Mutating a nanobody against a bacterial DRTGG domain-containing protein

The target is a bacterial DRTGG domain-containing protein: MSLTLAEIKVILNANVLTSKFDANTVIGMAYSADLMSDVLSFSQTDSLLITGLVDKTVVRTAHVANIKAIVFARGKVPNKDTVALADEKNIPLMITNFSKYESCGRLYEKGLRNSYDAK

The starting nanobody, numbered sequentially along its chain: DVQLVESGGGLVQPGGSLRLSCAASGRTDDIYAMGWFRQAPGKEREFIGAILWNVDFTYYAVSEKGRFTISRDNSKNTLYLQMNSLRPEDTAVYYCAAADEPYDMADREQYDYWGQGTLVTVSS

In silico complex, binder last:
Amino acid sequence: MSLTLAEIKVILNANVLTSKFDANTVIGMAYSADLMSDVLSFSQTDSLLITGLVDKTVVRTAHVANIKAIVFARGKVPNKDTVALADEKNIPLMITNFSKYESCGRLYEKGLRNSYDAK
Amino acid sequence: DVQLVESGGGLVQPGGSLRLSCAASGRTDDIYAMGWFRQAPGKEREFIGAILWNVDFTYYAVSEKGRFTISRDNSKNTLYLQMNSLRPEDTAVYYCAAADEPYDMADREQYDYWGQGTLVTVSS
């Protein structure tokens, strides 16, 4: 099952950090990772990453891995340079007050799965 | 340089309300986040909540039970803390803080600018 970025923003009560945000973008799966190696290893096309990693390396890795959007869990804040890079690479960034666990749970409940783990 | 000045502290009865203000001046265009901390006698400085200035995103401490609300007035460069249903354990010196590039809004070590504090006493 898939969700649009507009739907995900509502489900996570999130704020958009980037100036570019296509609300109609379709997300086919979501996953969370706090290690850069896991970001690459578990990435799939049309995926959303939920993370506590705030370094701009996460945006570079997301671009290479064709990750469509990133959500930062409560309390984690990318800096201005990271947001600017994300706008350059057309990767929308959002921030939520939900924990990583709760964010994953809310999206999973709405049918957005991690197809990598669904087996 | 950023200067932060808290005001609005005082004596209040249990169950009462109080609104704290923090006026920011100087090089305020560098501020990315502003927040509220408090320090009770004999305790460490405790995070209450913070706001990302440019996107109006508010983050509250996990221990916060919804009695406090952070807001801002950009025209006055002022951060507010509305405190409701106050209890004696809320007695503390309340500090305003600002940071230009925090990566963890709850980490006091990442705030570069601090006000002098304003005392709130909750007592019957």

All structures and binding outcomes here are computed predictions, and none has been measured at the bench.

The first variant, Asp56→Gly + Met105→Leu, is predicted to stabilize the complex relative to the starting design. In CDR2, Asp56 has no steady contact, and the glycine only grazes target Asn15. In CDR3, leucine keeps methionine's packing against target Val77 but loses its main-chain hydrogen bond with Gly75. Nanobody Asp30 gains a backbone hydrogen bond to target Lys80, while nanobody Asp104 loses its salt bridge to target Lys76. This trade does not clearly explain the gain, and neither mutation can be credited alone. Both are kept in the reference, the best design so far, on which each new variant is built and judged.

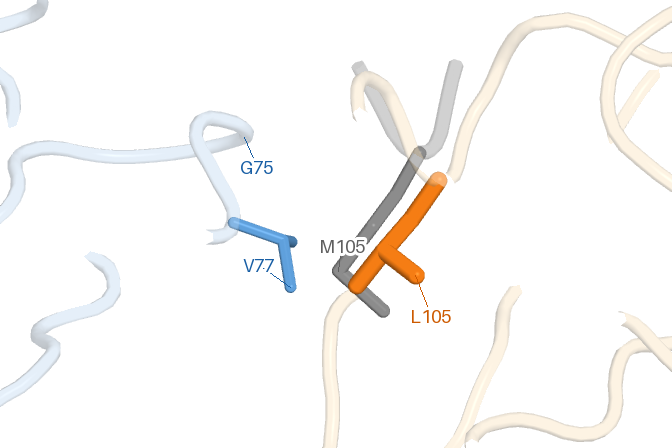
Met105→Leu beside target Gly75 and Val77, with the old side chain in gray, the new one in orange and target residues in blue. The close-ups each come from a single predicted structure, whose polar contacts are dashed; the description keeps to bonds found in a majority of the models.

Tyr32→Thr + Phe57→His scores below the reference. Tyr32, in CDR1, lies against target Val77 and Lys80 and hydrogen-bonds to the backbone of Pro78; the shorter threonine keeps only the Lys80 contact. Phe57, in CDR2, covers target Asn15, Ile95, Thr96 and Asn97. Histidine retains much of that packing and hydrogen-bonds to both asparagines. The new polar contacts apparently do not repay what the pair gives up, though either mutation could be responsible.

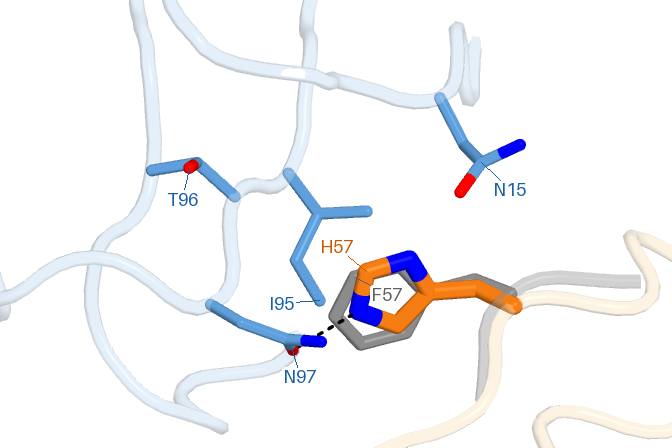
Phe57→His with target Asn15, Ile95, Thr96 and Asn97.

At the same positions, Tyr32→Asn + Phe57→Asn comes out far behind in the prediction. The nanobody is no longer placed reliably, so there are no new contacts to read. Small polar amides probably cannot replace the broad surfaces that the aromatic rings present to the target.

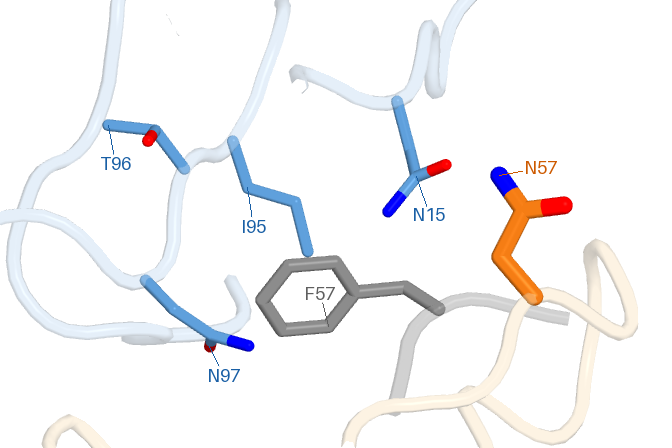
Phe57→Asn with target Asn15, Ile95, Thr96 and Asn97.

Phe57→Gln + Tyr103→Val is predicted to destabilize the complex greatly, and the docking is again uncertain. In the reference, Tyr103 of CDR3 rests against target Val54 and pairs its backbone with that of Val77. A β-branched valine might disturb that arrangement, but losing the ring at nanobody position 57 could equally account for the result.

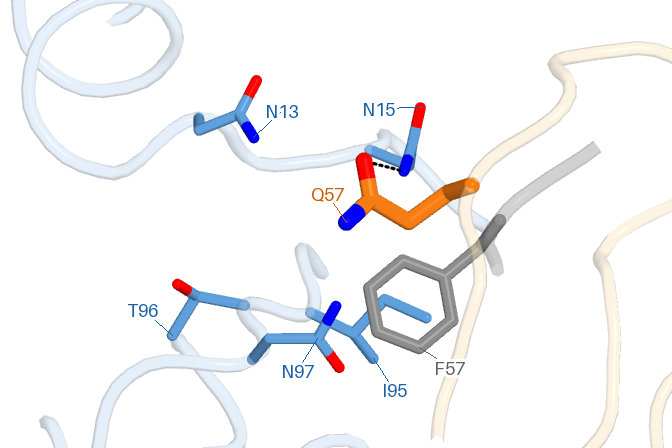
Phe57→Gln near target Asn13, Asn15, Ile95, Thr96 and Asn97.

Within CDR3, Asp100→Leu + Leu105→Ala falls behind the reference. Asp100 forms a salt bridge with target Lys80, whereas leucine there finds no steady partner. Alanine at 105 only brushes target Gly75 and Val77, where leucine packs against the valine, and nanobody Tyr59 also loses its contact with target Arg74. Thinner packing is a plausible cause, although this variant cannot separate it from the loss of charge.

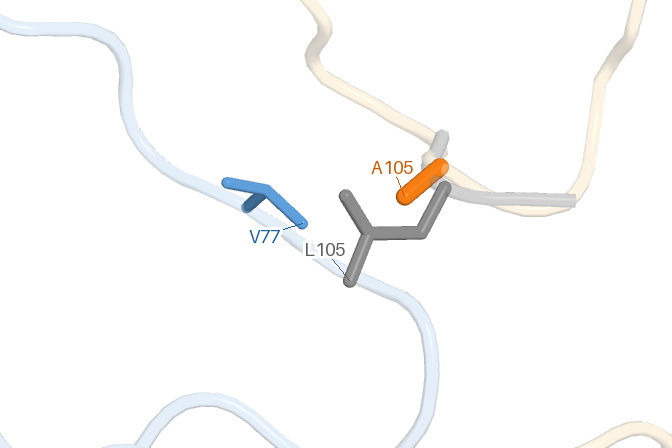
Leu105→Ala beside target Val77.

Tyr103→Glu scores about level with the reference and is not kept. Glutamate still lies against target Val54 and preserves the main-chain hydrogen bond with Val77. The aromatic ring therefore seems dispensable here, perhaps because glutamate's methylene groups supply enough packing and the hydrogen bond uses no side-chain atoms.

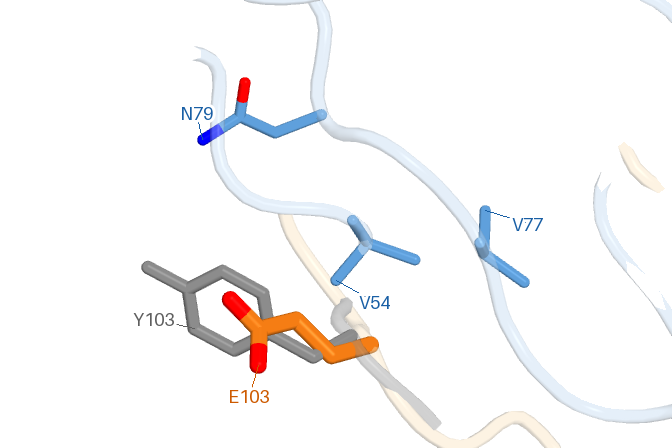
Tyr103→Glu with target Val54, Val77 and Asn79.

In CDR1, Ile31→Gln + Tyr32→Phe leaves predicted stability essentially unchanged, so the reference stands. Phenylalanine lacks tyrosine's hydroxyl and holds none of its contacts steadily. However, where Ile31 only skims target Lys80, glutamine packs against it and takes over the hydrogen bond to the Pro78 backbone. The salt bridge to that lysine also passes from nanobody Asp100 to Glu101. This looks like compensation, with one residue doing its neighbor's job.

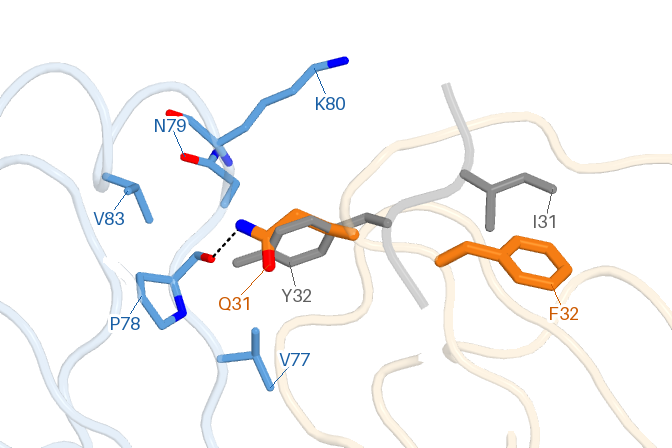
Ile31→Gln + Tyr32→Phe with target Val77, Pro78, Asn79, Lys80 and Val83.

Asp104→Glu comes out neither ahead nor behind and is set aside. The aspartate, in CDR3, sits at the edge of contact with target Gly75 and Lys76, and the longer glutamate reaches the lysine to form a salt bridge. Such a pair may add little because both charges must give up favorable interactions with water to make it.

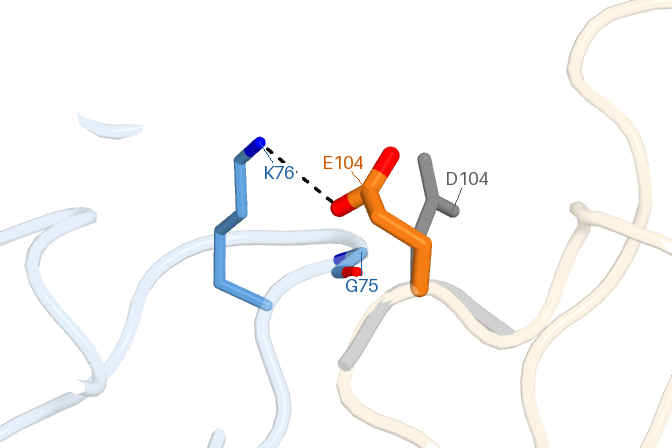
Asp104→Glu beside target Gly75 and Lys76.

With Asp29→Ser + Asp30→Ser, the prediction is much the same as for the reference, which keeps its CDR1 aspartates. Position 29 loses a glancing contact with target Lys80, while Ser30 makes the same backbone hydrogen bond to it as Asp30. The salt bridge from nanobody Asp100 disappears too, suggesting that this lysine has little need of acidic partners.

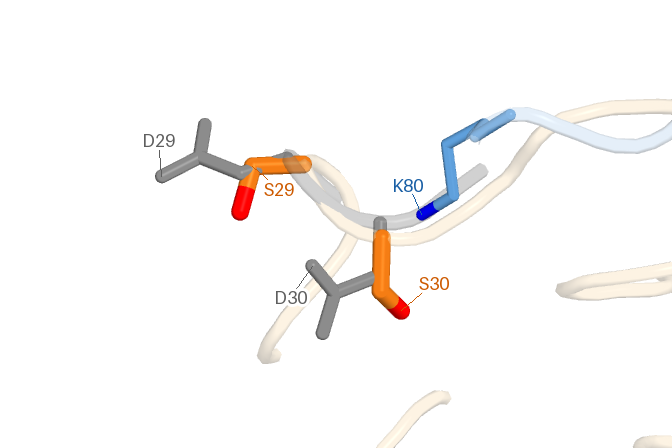
Asp29→Ser + Asp30→Ser near target Lys80.

Tyr32→Phe + Tyr103→Val scores far below the reference, with no dependable binding geometry. Position 32 loses the hydroxyl that reaches target Pro78, this time without a glutamine next door to stand in. Valine may also fit poorly against target Val54, but its share of the damage cannot be determined.

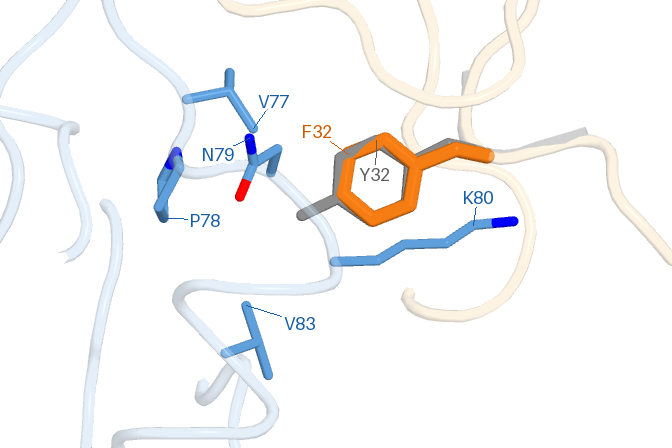
Tyr32→Phe with target Val77, Pro78, Asn79, Lys80 and Val83.

Ala33→Val + Asn54→Ser makes no appreciable difference to predicted stability and is not carried forward. Neither position, in CDR1 and CDR2 respectively, has a steady target contact before or after. Elsewhere, nanobody Asp104 recovers its salt bridge with target Lys76, and nanobody Leu105 forms a main-chain hydrogen bond with target Gly75, so these contacts appear to count for little.

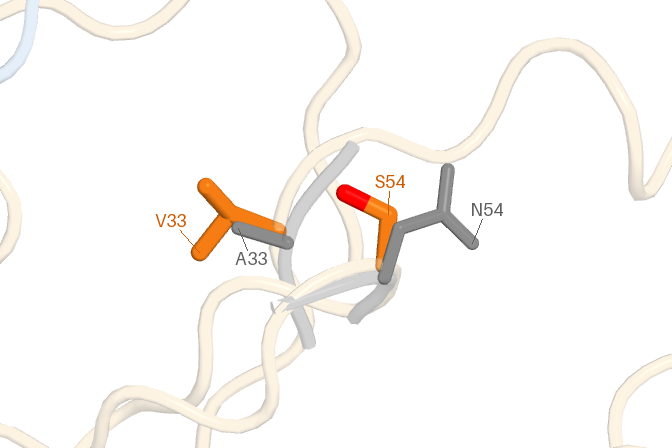
Ala33→Val + Asn54→Ser, with no target residue near enough to be drawn.

A large destabilization is predicted for Tyr59→Trp + Asp104→Ser. In the reference, Tyr59 of CDR2 lies against the target loop at Arg74 and Gly75; the variant cannot be positioned with confidence. Since nanobody Asp104 makes only marginal contact, a poor fit of the bulkier indole is the more tempting explanation, but neither mutation is tested alone.

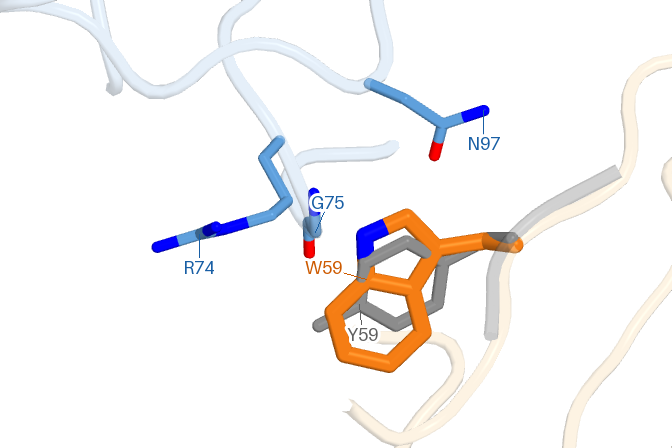
Tyr59→Trp with target Arg74, Gly75 and Asn97.

Leu52→Val + Leu105→Trp comes out behind in the prediction, and its docking is too uncertain to interpret. Both leucines, from CDR2 and CDR3, pack against target Val77 in the reference. Shortening one while greatly enlarging the other may spoil the fit around that valine, even though both replacements are hydrophobic.

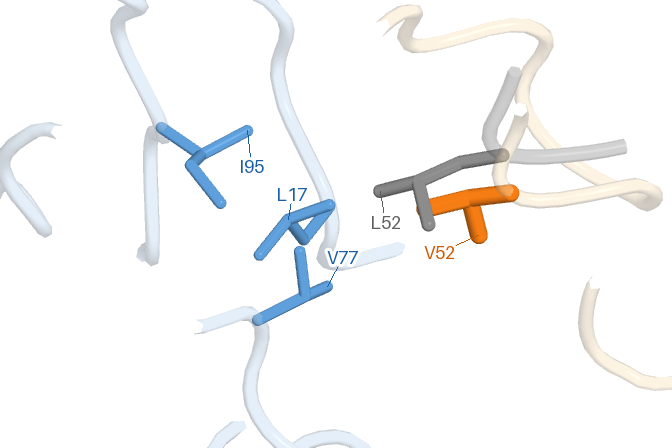
Leu52→Val with target Leu17, Val77 and Ile95.

On its own, Phe57→Gln scores far below the reference and leaves no trustworthy placement. A flexible amide seems a poor substitute for a flat ring over target Asn15, Ile95, Thr96 and Asn97. That fits the earlier variants, where the one with histidine stays docked and the one with asparagine is uncertain. It also means that Phe57→Gln + Tyr103→Val says little about the valine.

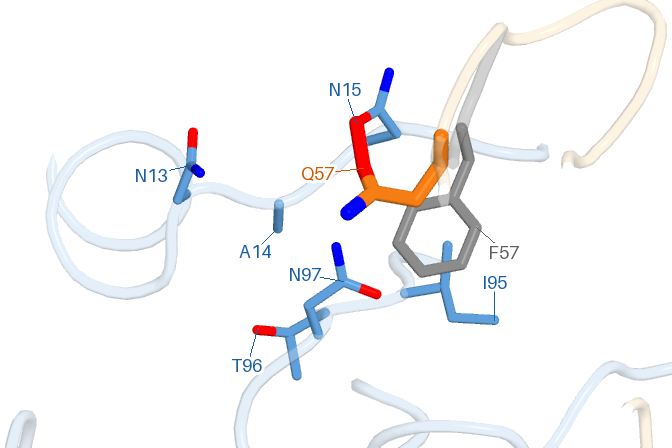
Phe57→Gln with target Asn13 through Asn15 and Ile95 through Asn97.

Tyr32→Phe alone is predicted to destabilize the complex severely, again without a reliable geometry. Only a hydroxyl is removed, which points to its hydrogen bond with the backbone of target Pro78. The same mutation is tolerated when nanobody Gln31 supplies that bond. The Thr32 variant also lacks the bond and scores lower, yet stays docked, so the bond seems valuable without being an absolute requirement.

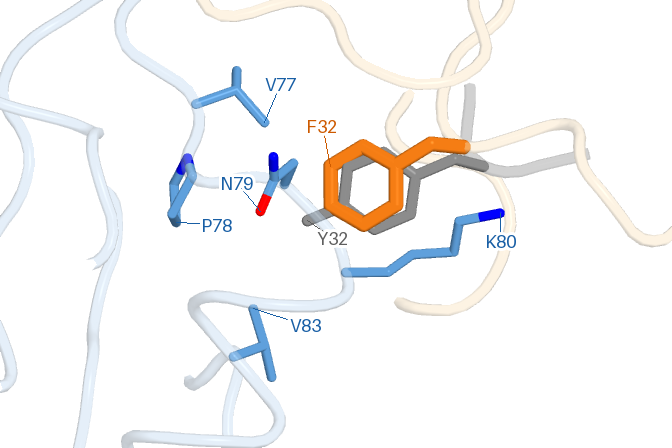
Tyr32→Phe beside target Val77 through Lys80 and Val83.

Pro102→Thr + Tyr103→Glu scores above the reference. In CDR3, Pro102 only grazes target Val77, and threonine extends that light contact to Pro78 and Asn79. Glu103 keeps tyrosine's contacts with target Val54 and Val77 and adds a hydrogen bond to Asn79. Nanobody Asp100 trades its salt bridge with target Lys80 for a backbone hydrogen bond, and nanobody Tyr32 comes away from target Val77. Because Tyr103→Glu alone is neutral, the gain appears to need the threonine, by itself or together with the glutamate. Removing proline's constraint may let the loop settle differently. Both mutations join the reference.

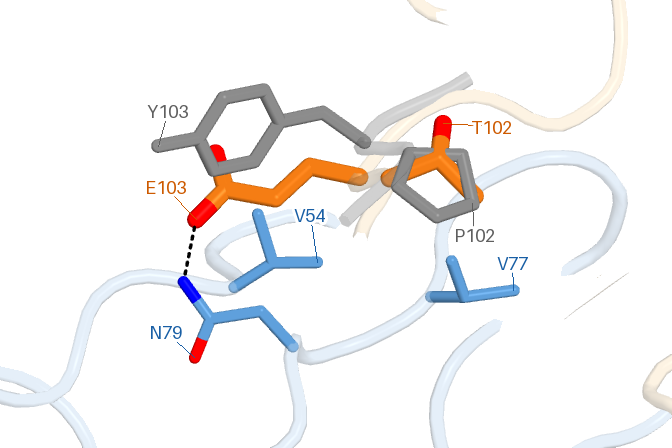
Pro102→Thr + Tyr103→Glu with target Val54, Val77 and Asn79.

Glu101→Asn comes out far ahead of this new reference in the prediction. The CDR3 glutamate sits close to another negative charge, Asp81 in a target helix. Neutral asparagine instead hydrogen-bonds to Asp81 and to the backbone of Lys80, and packs against Asn79 and Lys80. Replacing a repulsion with a hydrogen bond donor is the likely reason for the gain. Elsewhere on the nanobody, Tyr60 gains a backbone hydrogen bond to target Arg74 and Asp104 packs against target Lys76, while Tyr59 leaves target Gly75 and Glu103 loses its hydrogen bond to target Asn79. The mutation is kept.

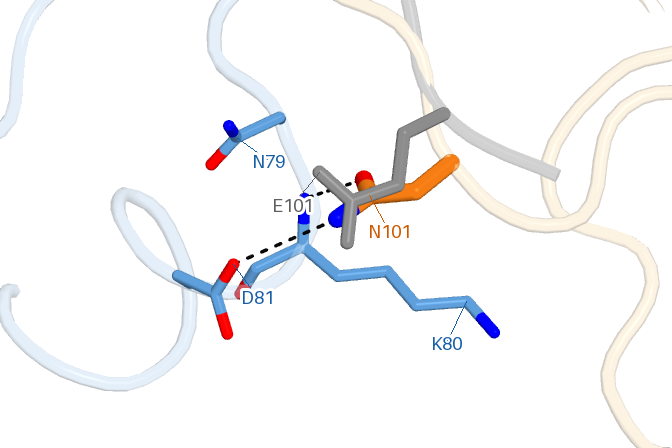
Glu101→Asn with target Asn79, Lys80 and Asp81.

The best design overall carries Asp56→Gly + Glu101→Asn + Pro102→Thr + Tyr103→Glu + Met105→Leu. It scores far above the starting nanobody, and its interface is predicted with confidence.

Its sequence is: DVQLVESGGGLVQPGGSLRLSCAASGRTDDIYAMGWFRQAPGKEREFIGAILWNVGFTYYAVSEKGRFTISRDNSKNTLYLQMNSLRPEDTAVYYCAAADNTEDLADREQYDYWGQGTLVTVSS

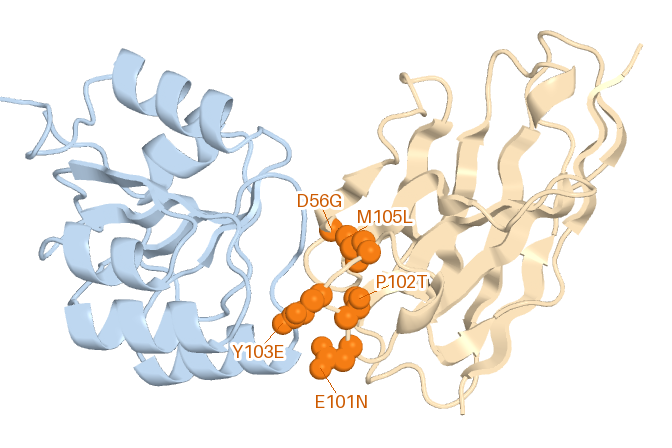
The whole final complex, with the target in pale blue, the nanobody in pale orange and side chains that differ from the start as orange spheres.

The predictions favor a binder that follows the target from Arg74 to Asp81, hydrogen-bonding to its backbone, while covering the patch formed by Asn15 and Ile95 through Asn97. On the nanobody, that means an aromatic ring at 57, preferably phenylalanine, and tyrosine at 32 unless a neighbor such as Gln31 supplies the bond to target Pro78. Position 101 does best with a neutral hydrogen bond donor, asparagine, facing target Asp81. Threonine at 102 with glutamate at 103 suits CDR3, preserving its main-chain pairing with target Val77. Leucines at 52 and 105 and tyrosine at 59 are worth retaining, though that evidence comes only from paired mutations.

The predictions disfavor an acid at nanobody position 101, an amide in place of the ring at 57, uncompensated loss of the hydroxyl at 32 and, less certainly, large size changes beside target Val77 or extra bulk at nanobody position 59. Salt bridges to target Lys76 and Lys80 come and go with little apparent effect, so close packing and well-placed hydrogen bonds look more useful here than added charge pairs.